Single mutations in a nanobody modelled against a Variovorax finger-like domain protein

The site on this target, an MJ0042 family finger-like domain-containing protein from Variovorax, posed a problem of mixed chemistry. It combined a helical face, where small nonpolar side chains and a phenylalanine lay beside glutamate, with loops in which proline, isoleucine and valine were interspersed with asparagine and arginine. A binder had to cover nonpolar surface while accommodating the charges and amides around it. All structures and outcomes described here were computational predictions, and none came from an assay.

Target sequence: MALEKMLEVLRERLDVEKARDSQKAVWQAFWNEAQKESGKPIPCPFCFVHTNQVNRIIPLPNEGKVARGRCEVCRNEYRWPDADA

Starting nanobody (VHH) sequence: EVQLVESGGGLVQTGGSLRLSCTASGSISRFNVMGWYRQVPGTQYELVAGISSSGSTVYEDSVKGRFTISRDNAKNTLYLQMNSLKPEDTGMYYCAGLNVREFTRSWGQGTQVTVSS

Backbone model:
Amino acid sequence: MALEKMLEVLRERLDVEKARDSQKAVWQAFWNEAQKESGKPIPCPFCFVHTNQVNRIIPLPNEGKVARGRCEVCRNEYRWPDADA
Amino acid sequence: EVQLVESGGGLVQTGGSLRLSCTASGSISRFNVMGWYRQVPGTQYELVAGISSSGSTVYEDSVKGRFTISRDNAKNTLYLQMNSLKPEDTGMYYCAGLNVREFTRSWGQGTQVTVSS
Repeated sequence: MALEKMLEVLRERLDVEKARDSQKAVWQAFWNEAQKESGKPIPCPFCFVHTNQVNRIIPLPNEGKVARGRCEVCRNEYRWPDADA
Repeated sequence: EVQLVESGGGLVQTGGSLRLSCTASGSISRFNVMGWYRQVPGTQYELVAGISSSGSTVYEDSVKGRFTISRDNAKNTLYLQMNSLKPEDTGMYYCAGLNVREFTRSWGQGTQVTVSS
């Protein structure tokens, strides 16, 4: 559903933070493994690039048809279209 | 509390080869993604190579074709075969493991690789 749009936004954020292709690939591999977990935890791209840590994005209430999440550590917010809205 | 310990670093001439090993105190099968990172003091860590539990690999452009990452779950060990070494490959090399369920990254203490011209 909105998972593809969320992934696109998070991958764009890796580019904004100047992640190397190898960093993006490792983040993607972690994402792919995370989708196999029942909670489908979401790794923060900012923290992945800048802190050498893996930190979780926590969902926030939607603003209309826009889904939101915030990293529990760096507090960056991410927004993407939500098809369920 | 999984410990990662690197070995196999050393001094080698340009064009030489080294094989790094990383052994875990627990099972490396717990790591969904493992990798080798390197750092020259005063700089940020650079990912050198990564490998997923399914065997998919990724390499930094500067090492493609020269370095090979592999894992041997039976020996509980991650490897980095480094060929055609250049002075630019000099640095401290760290093994790291990513655990999705715990959402953590474990690091080793590092092994020094020095490539002389």

Residues were numbered sequentially along each chain, without an antibody numbering scheme. In the starting model, the binder's CDR1 met the helical face, with Asn32 against target Glu33 and Val33 against target Ala29. Framework Leu47 and CDR2 Val58 covered the region of target Ser22, Ala25 and Val26, while framework Glu60 formed a salt bridge with target Arg20 and a hydrogen bond to Ser22. In CDR3, Leu98, Val100 and Phe103 gathered around target Phe30, and Arg101 paired with target Glu37. Binder Arg105 and framework Trp107 lay against target Asn52. Each step introduced one mutation into the parent, meaning the best design up to that point, and was judged against it.

The first step, L98S in CDR3, made the modelled interface deteriorate. Binder Leu98 had packed against target Phe30, whereas the serine variant could not be placed with confidence. Serine is short and polar, so the loss plausibly reflected the removal of nonpolar cover from the aromatic ring. The starting design remained the parent.

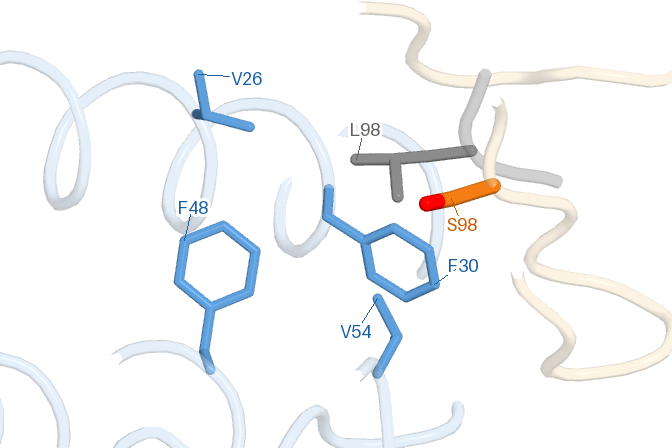
L98S is shown with the old side chain in grey, the new one in orange and target residues in blue, here Val26, Phe30, Phe48 and Val54. Only one of the repeated predictions is pictured each time, with dashes for its possible hydrogen bonds; the text goes by what most predictions agree on, which may be fewer bonds.

With R101Y, also in CDR3, the modelled interface deteriorated sharply. Binder Arg101 had formed a salt bridge with target Glu37, and no reliable binding geometry emerged for the tyrosine variant. A neutral, rigid ring offers neither the charge nor the flexible reach of arginine, which may have mattered beside a glutamate. The mutation was discarded.

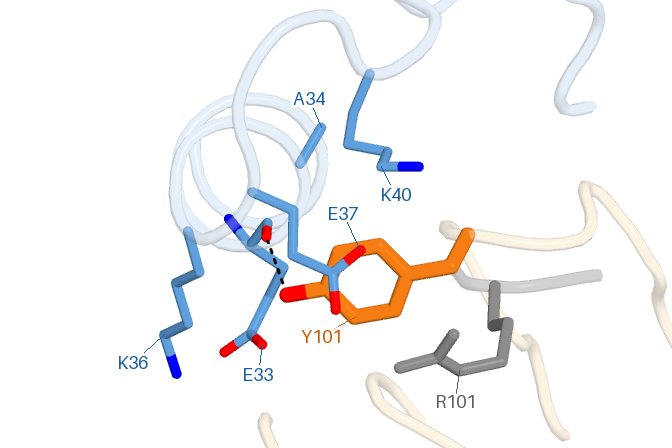
R101Y is shown near target Glu33, Ala34, Lys36, Glu37 and Lys40.

The CDR1 mutation V33I improved the modelled interface. Binder Val33 had rested only on target Ala29, but isoleucine reached Val26 and Phe30 as well. It kept the branched, nonpolar character of valine and added one carbon, apparently enough to fill more of the space over this hydrophobic part of the helix. Binder Val100 lost its contact with target Glu37, yet the balance was favourable, and the V33I design became the parent.

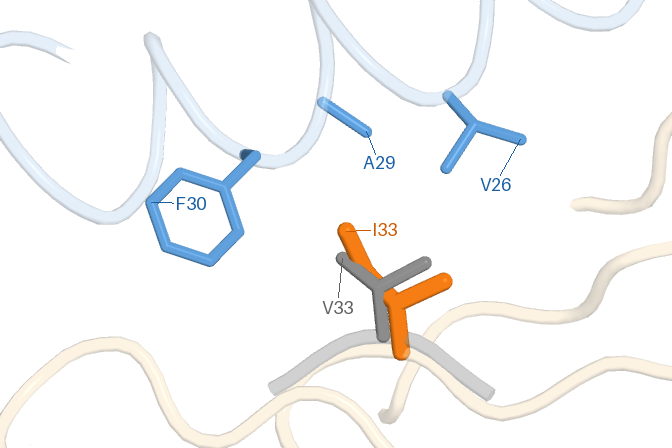
V33I is shown with target Val26, Ala29 and Phe30.

F103D, in CDR3, caused a large deterioration of the modelled interface. Binder Phe103 had been nestled among target Phe30, Pro41, Ile42, Pro43, Val54, Asn55 and Arg56, spanning the helix and the loops. The position of the aspartate variant on the target was uncertain. A small carboxylate would leave much of this largely nonpolar pocket empty and would be costly to strip of water, even with an arginine nearby. Phenylalanine was retained.

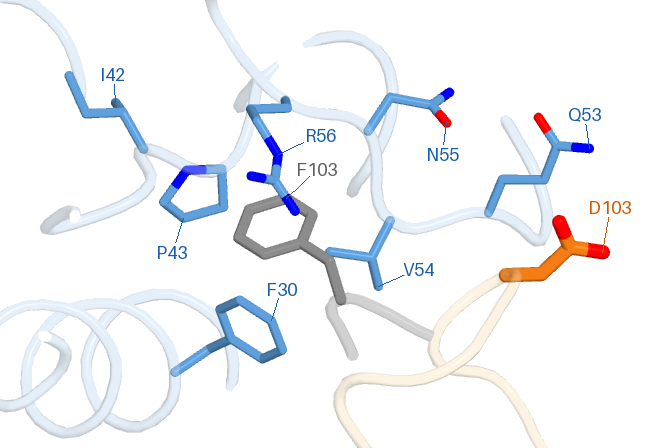
F103D is shown with the variant laid onto the earlier design's pose, among target Phe30, Ile42, Pro43, Gln53, Val54, Asn55 and Arg56.

After N99D in CDR3, the modelled interface was essentially unchanged. Asparagine and aspartate at this binder position both only grazed target Phe30. The two are nearly identical in size and shape, and the new charge presumably lay too far from the target to matter. With nothing gained, the parent kept Asn99.

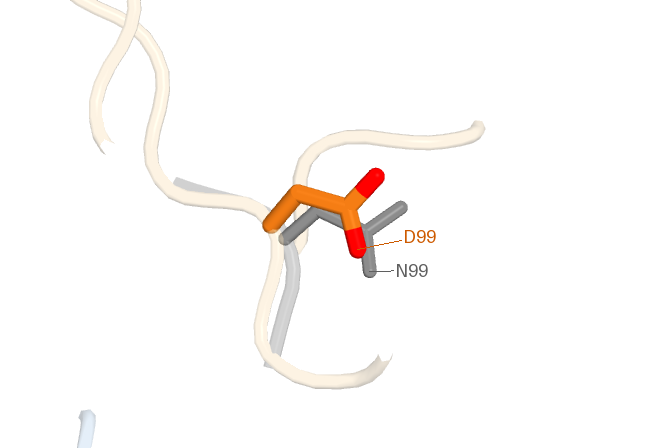
N99D is shown, with no target residue near enough to be drawn.

The next step introduced R101V, and the modelled interface deteriorated markedly. Valine still packed against target Glu37, and neighbouring binder Val100 regained its own contact with that residue, but the salt bridge was gone. Together with the tyrosine result, this suggested that nonpolar contact was a poor substitute for a complementary charge here. The parent was not replaced.

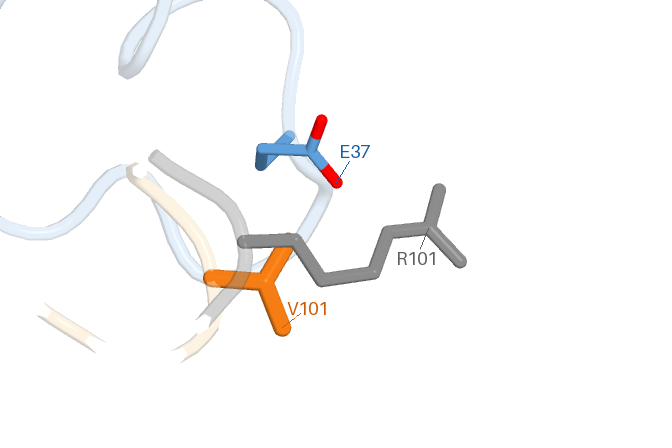
R101V is shown beside target Glu37.

Deterioration of the modelled interface followed Y59W in CDR2. Binder Tyr59 had made only glancing contact with target Ser22, and tryptophan made no persistent contact with the target at all. So small a change in contacts did not explain the result. The larger ring may have disturbed the adjacent binder residues Val58 and Glu60, which did engage the target. Tyr59 stayed.

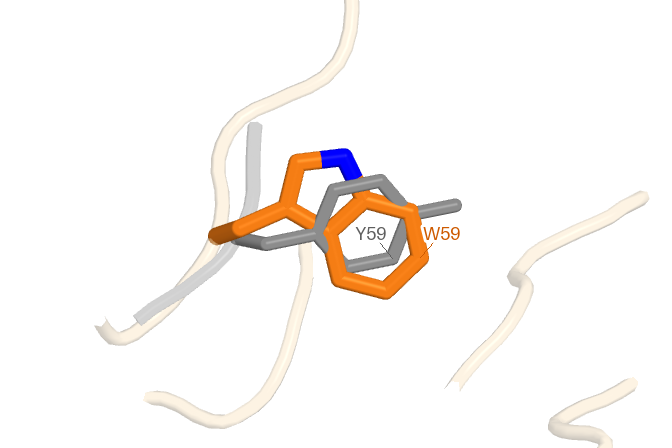
Y59W is shown with the old binder laid onto the new pose and no target residue close enough to be drawn.

When I33R was introduced into CDR1, the modelled interface deteriorated severely. Binder Ile33 had covered target Val26, Ala29 and Phe30, while the arginine variant yielded no dependable pose. This patch, which had accepted valine and preferred isoleucine, probably could not accommodate a long side chain ending in a charge that needs water or an acidic partner. The mutation was not adopted.

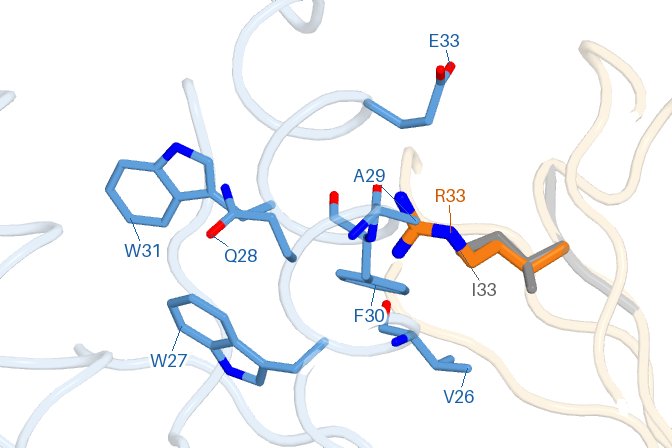
I33R is shown with the variant laid onto the earlier design's pose, near target Val26, Trp27, Gln28, Ala29, Phe30, Trp31 and Glu33.

R105M, in CDR3, brought an improvement in the modelled interface. In the starting model, binder Arg105 had donated a hydrogen bond to the backbone of target Asn52, but in the current parent it merely brushed Phe48, Asn52 and Val54. Methionine packed against Asn52. A likely interpretation was that a flexible, uncharged side chain settled on this loop more readily than a charged one with no firm partner. The design carrying V33I and R105M became the parent.

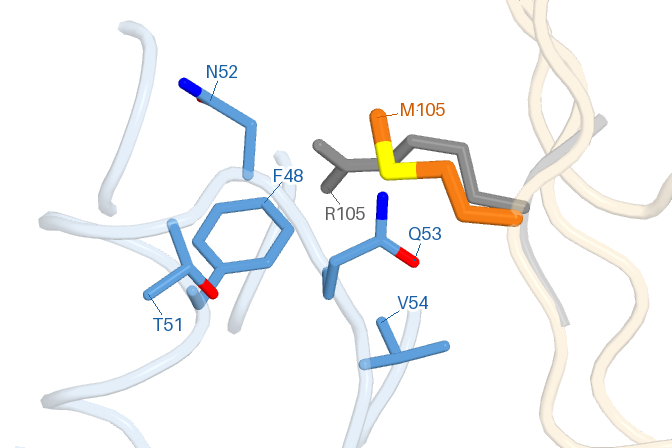
R105M is shown with target Phe48, Thr51, Asn52, Gln53 and Val54.

I33R was then applied to this new parent, and the modelled interface deteriorated greatly. Binder Ile33 here lay on target Ala29 and Phe30, and the arginine variant again could not be positioned reliably. The same result in both backgrounds supported the inference that this position needed a compact nonpolar residue. Isoleucine was kept.

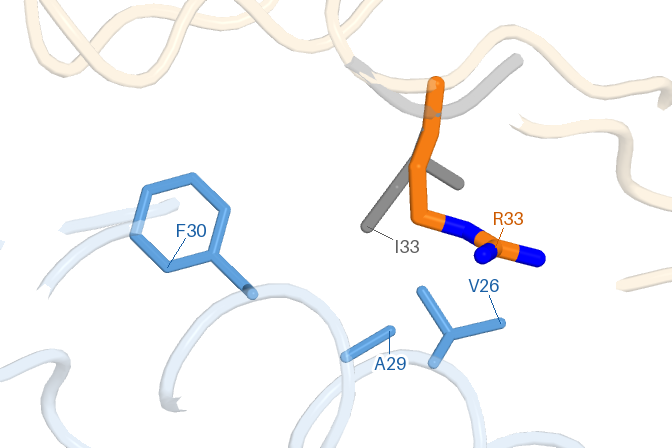
I33R is shown with target Val26, Ala29 and Phe30.

The modelled interface deteriorated substantially with the CDR3 mutation E102W. Glutamate and tryptophan alike made only marginal contact with target Arg56. Elsewhere, binder Asn32 gained packing and a hydrogen bond with target Glu33, and framework Tyr37 came against target Asn52. These contacts did not account for the decline. Loss of a longer-range attraction to Arg56, or distortion of the loop next to binder Phe103, may have contributed. The parent retained Glu102.

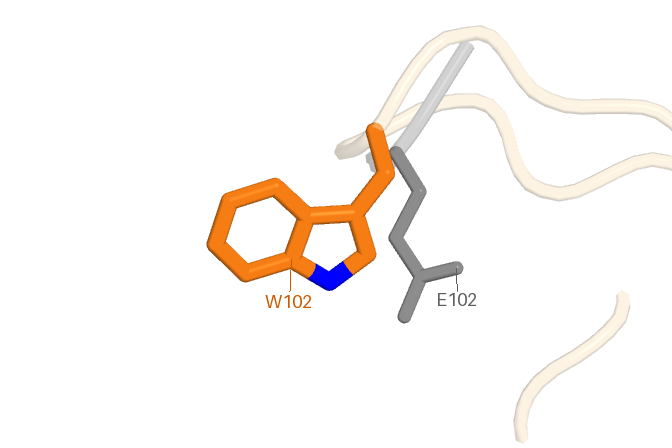
E102W is shown, with no target residue within drawing distance.

L98V in CDR3 led to a steep deterioration of the modelled interface. Valine packed against target Phe30, as leucine had, and binder Asn32 gained contact with target Glu33, so the contacts alone did not explain the size of the loss. Valine is shorter and branches closer to the backbone, which could have loosened the fit or altered the loop. Taken with the serine result, this suggested that the length and shape of leucine mattered as well as its hydrophobicity. Leu98 was preserved.

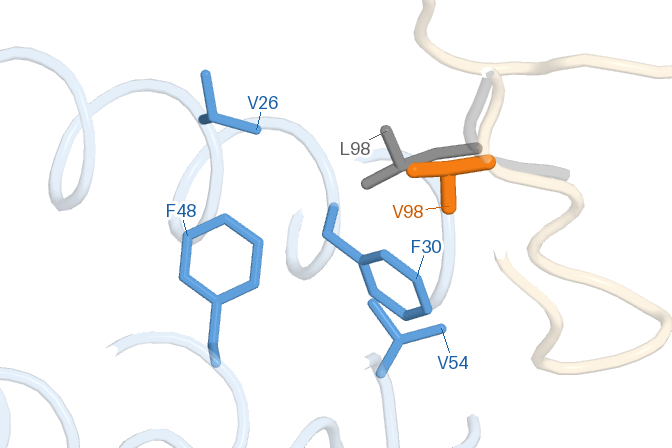
L98V is shown with target Val26, Phe30, Phe48 and Val54.

On introduction of N99Y, the modelled interface deteriorated. Like the asparagine it replaced in CDR3, tyrosine scarcely met target Phe30. Binder Asn32 gained packing and a hydrogen bond with target Glu33, and binder Tyr37 reached target Asn52, without net benefit. The contacts offered no clear cause, although the tolerance of aspartate hinted that the loop preferred a small polar residue to a bulky ring. The mutation was dropped.

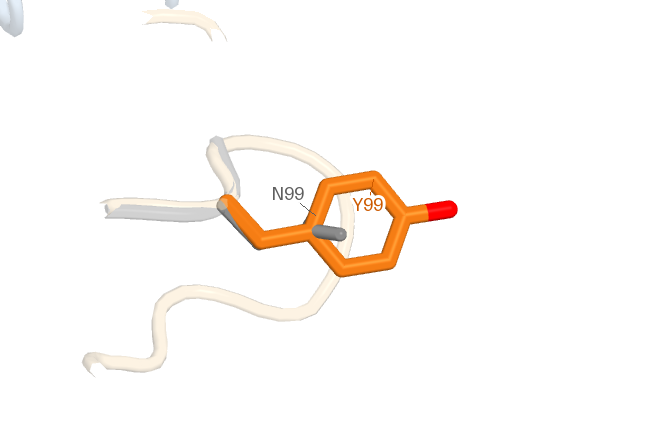
N99Y is shown, with no target residue lying close enough to appear.

R101G in CDR3 made the modelled interface deteriorate. In this parent, binder Arg101 only skirted target Glu37, and the same was true of glycine, so no broken salt bridge could be blamed. Arginine may still have offered a general electrostatic attraction to the acidic helix, which tyrosine, valine and glycine all lacked. The loss was less severe than with the other two, although they had been tested in different parents. Arg101 remained.

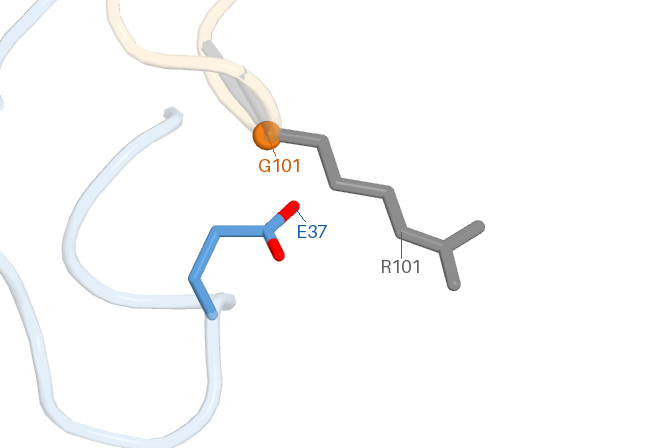
R101G is shown near target Glu37.

For F103Y in CDR3, the deterioration of the modelled interface was large. Tyrosine kept contact with target Phe30, Pro41, Val54, Asn55 and Arg56 and formed hydrogen bonds to the backbone of Ile42, Asn55 and Arg56, but it lost the packing against Ile42 and Pro43. Binder Asn32 also gained packing and a hydrogen bond with target Glu33, and binder Tyr37 met target Asn52. The hydroxyl probably displaced the ring from its best nonpolar fit, at a cost that the new hydrogen bonds did not repay. The parent kept phenylalanine.

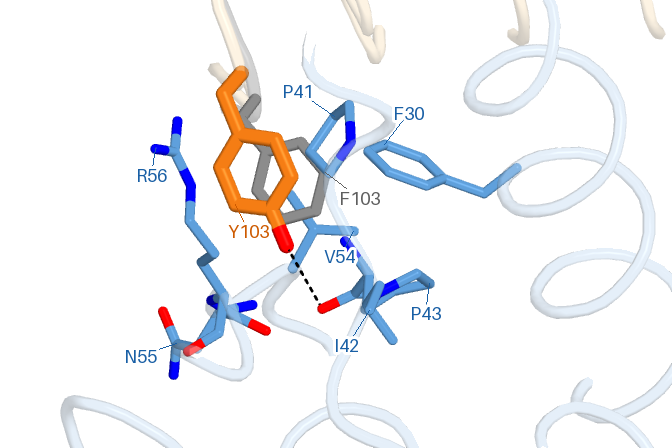
F103Y is shown among target Phe30, Pro41, Ile42, Pro43, Val54, Asn55 and Arg56.

F103L produced a pronounced deterioration of the modelled interface. Leucine touched target Phe30, Pro41, Val54, Asn55 and Arg56 but failed to reach Ile42 and Pro43. New packing of binder Asn32 on target Glu33 and of binder Tyr37 on target Asn52 did not compensate. With the aspartate and tyrosine results, this implied that the pocket required both the size and the nonpolar tip of phenylalanine. The mutation was not carried forward.

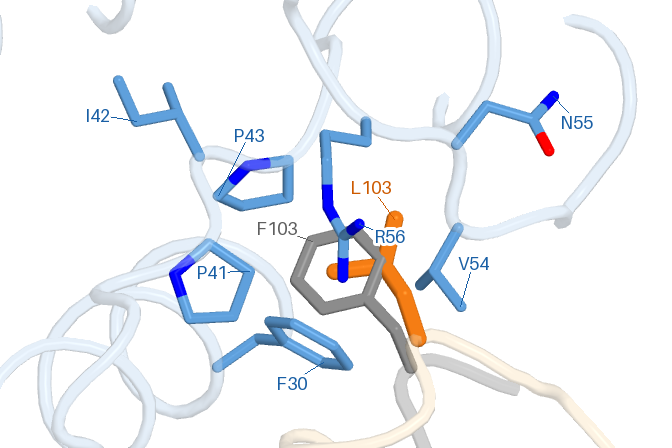
F103L is shown among target Phe30, Pro41, Ile42, Pro43, Val54, Asn55 and Arg56.

The best design overall carried V33I and R105M. Its modelled interface was greatly improved over that of the starting nanobody, although the predicted complex was only moderately confident.

Final nanobody sequence: EVQLVESGGGLVQTGGSLRLSCTASGSISRFNIMGWYRQVPGTQYELVAGISSSGSTVYEDSVKGRFTISRDNAKNTLYLQMNSLKPEDTGMYYCAGLNVREFTMSWGQGTQVTVSS

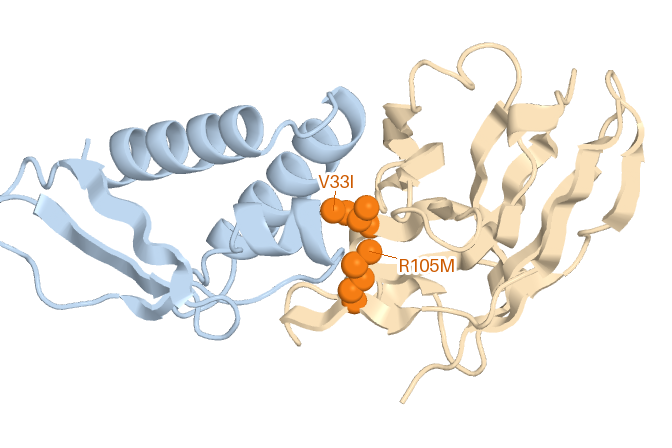
The whole final complex is shown with the target in pale blue, the binder in pale orange and the side chains that differ from the start, Ile33 and Met105, as orange spheres.

The predictions favoured a binder that surrounded target Phe30 with closely fitting nonpolar side chains: isoleucine at position 33, leucine at 98 and phenylalanine at 103, the last extending to target Ile42 and Pro43. Against target Asn52, they preferred methionine to arginine at binder position 105. At the margins, they favoured keeping Arg101 and Glu102, near target Glu37 and Arg56 respectively, along with Tyr59 and a small polar residue at 99. Binder Leu47, Val58, Val100 and Trp107 supplied further packing, and Glu60 anchored target Arg20 and Ser22, but these positions were never varied. The predictions disfavoured charged, polar or undersized residues in the nonpolar core, and larger aromatic rings at the peripheral positions tested. Additional contacts or hydrogen bonds did not raise predicted binding when they came at the expense of the nonpolar fit.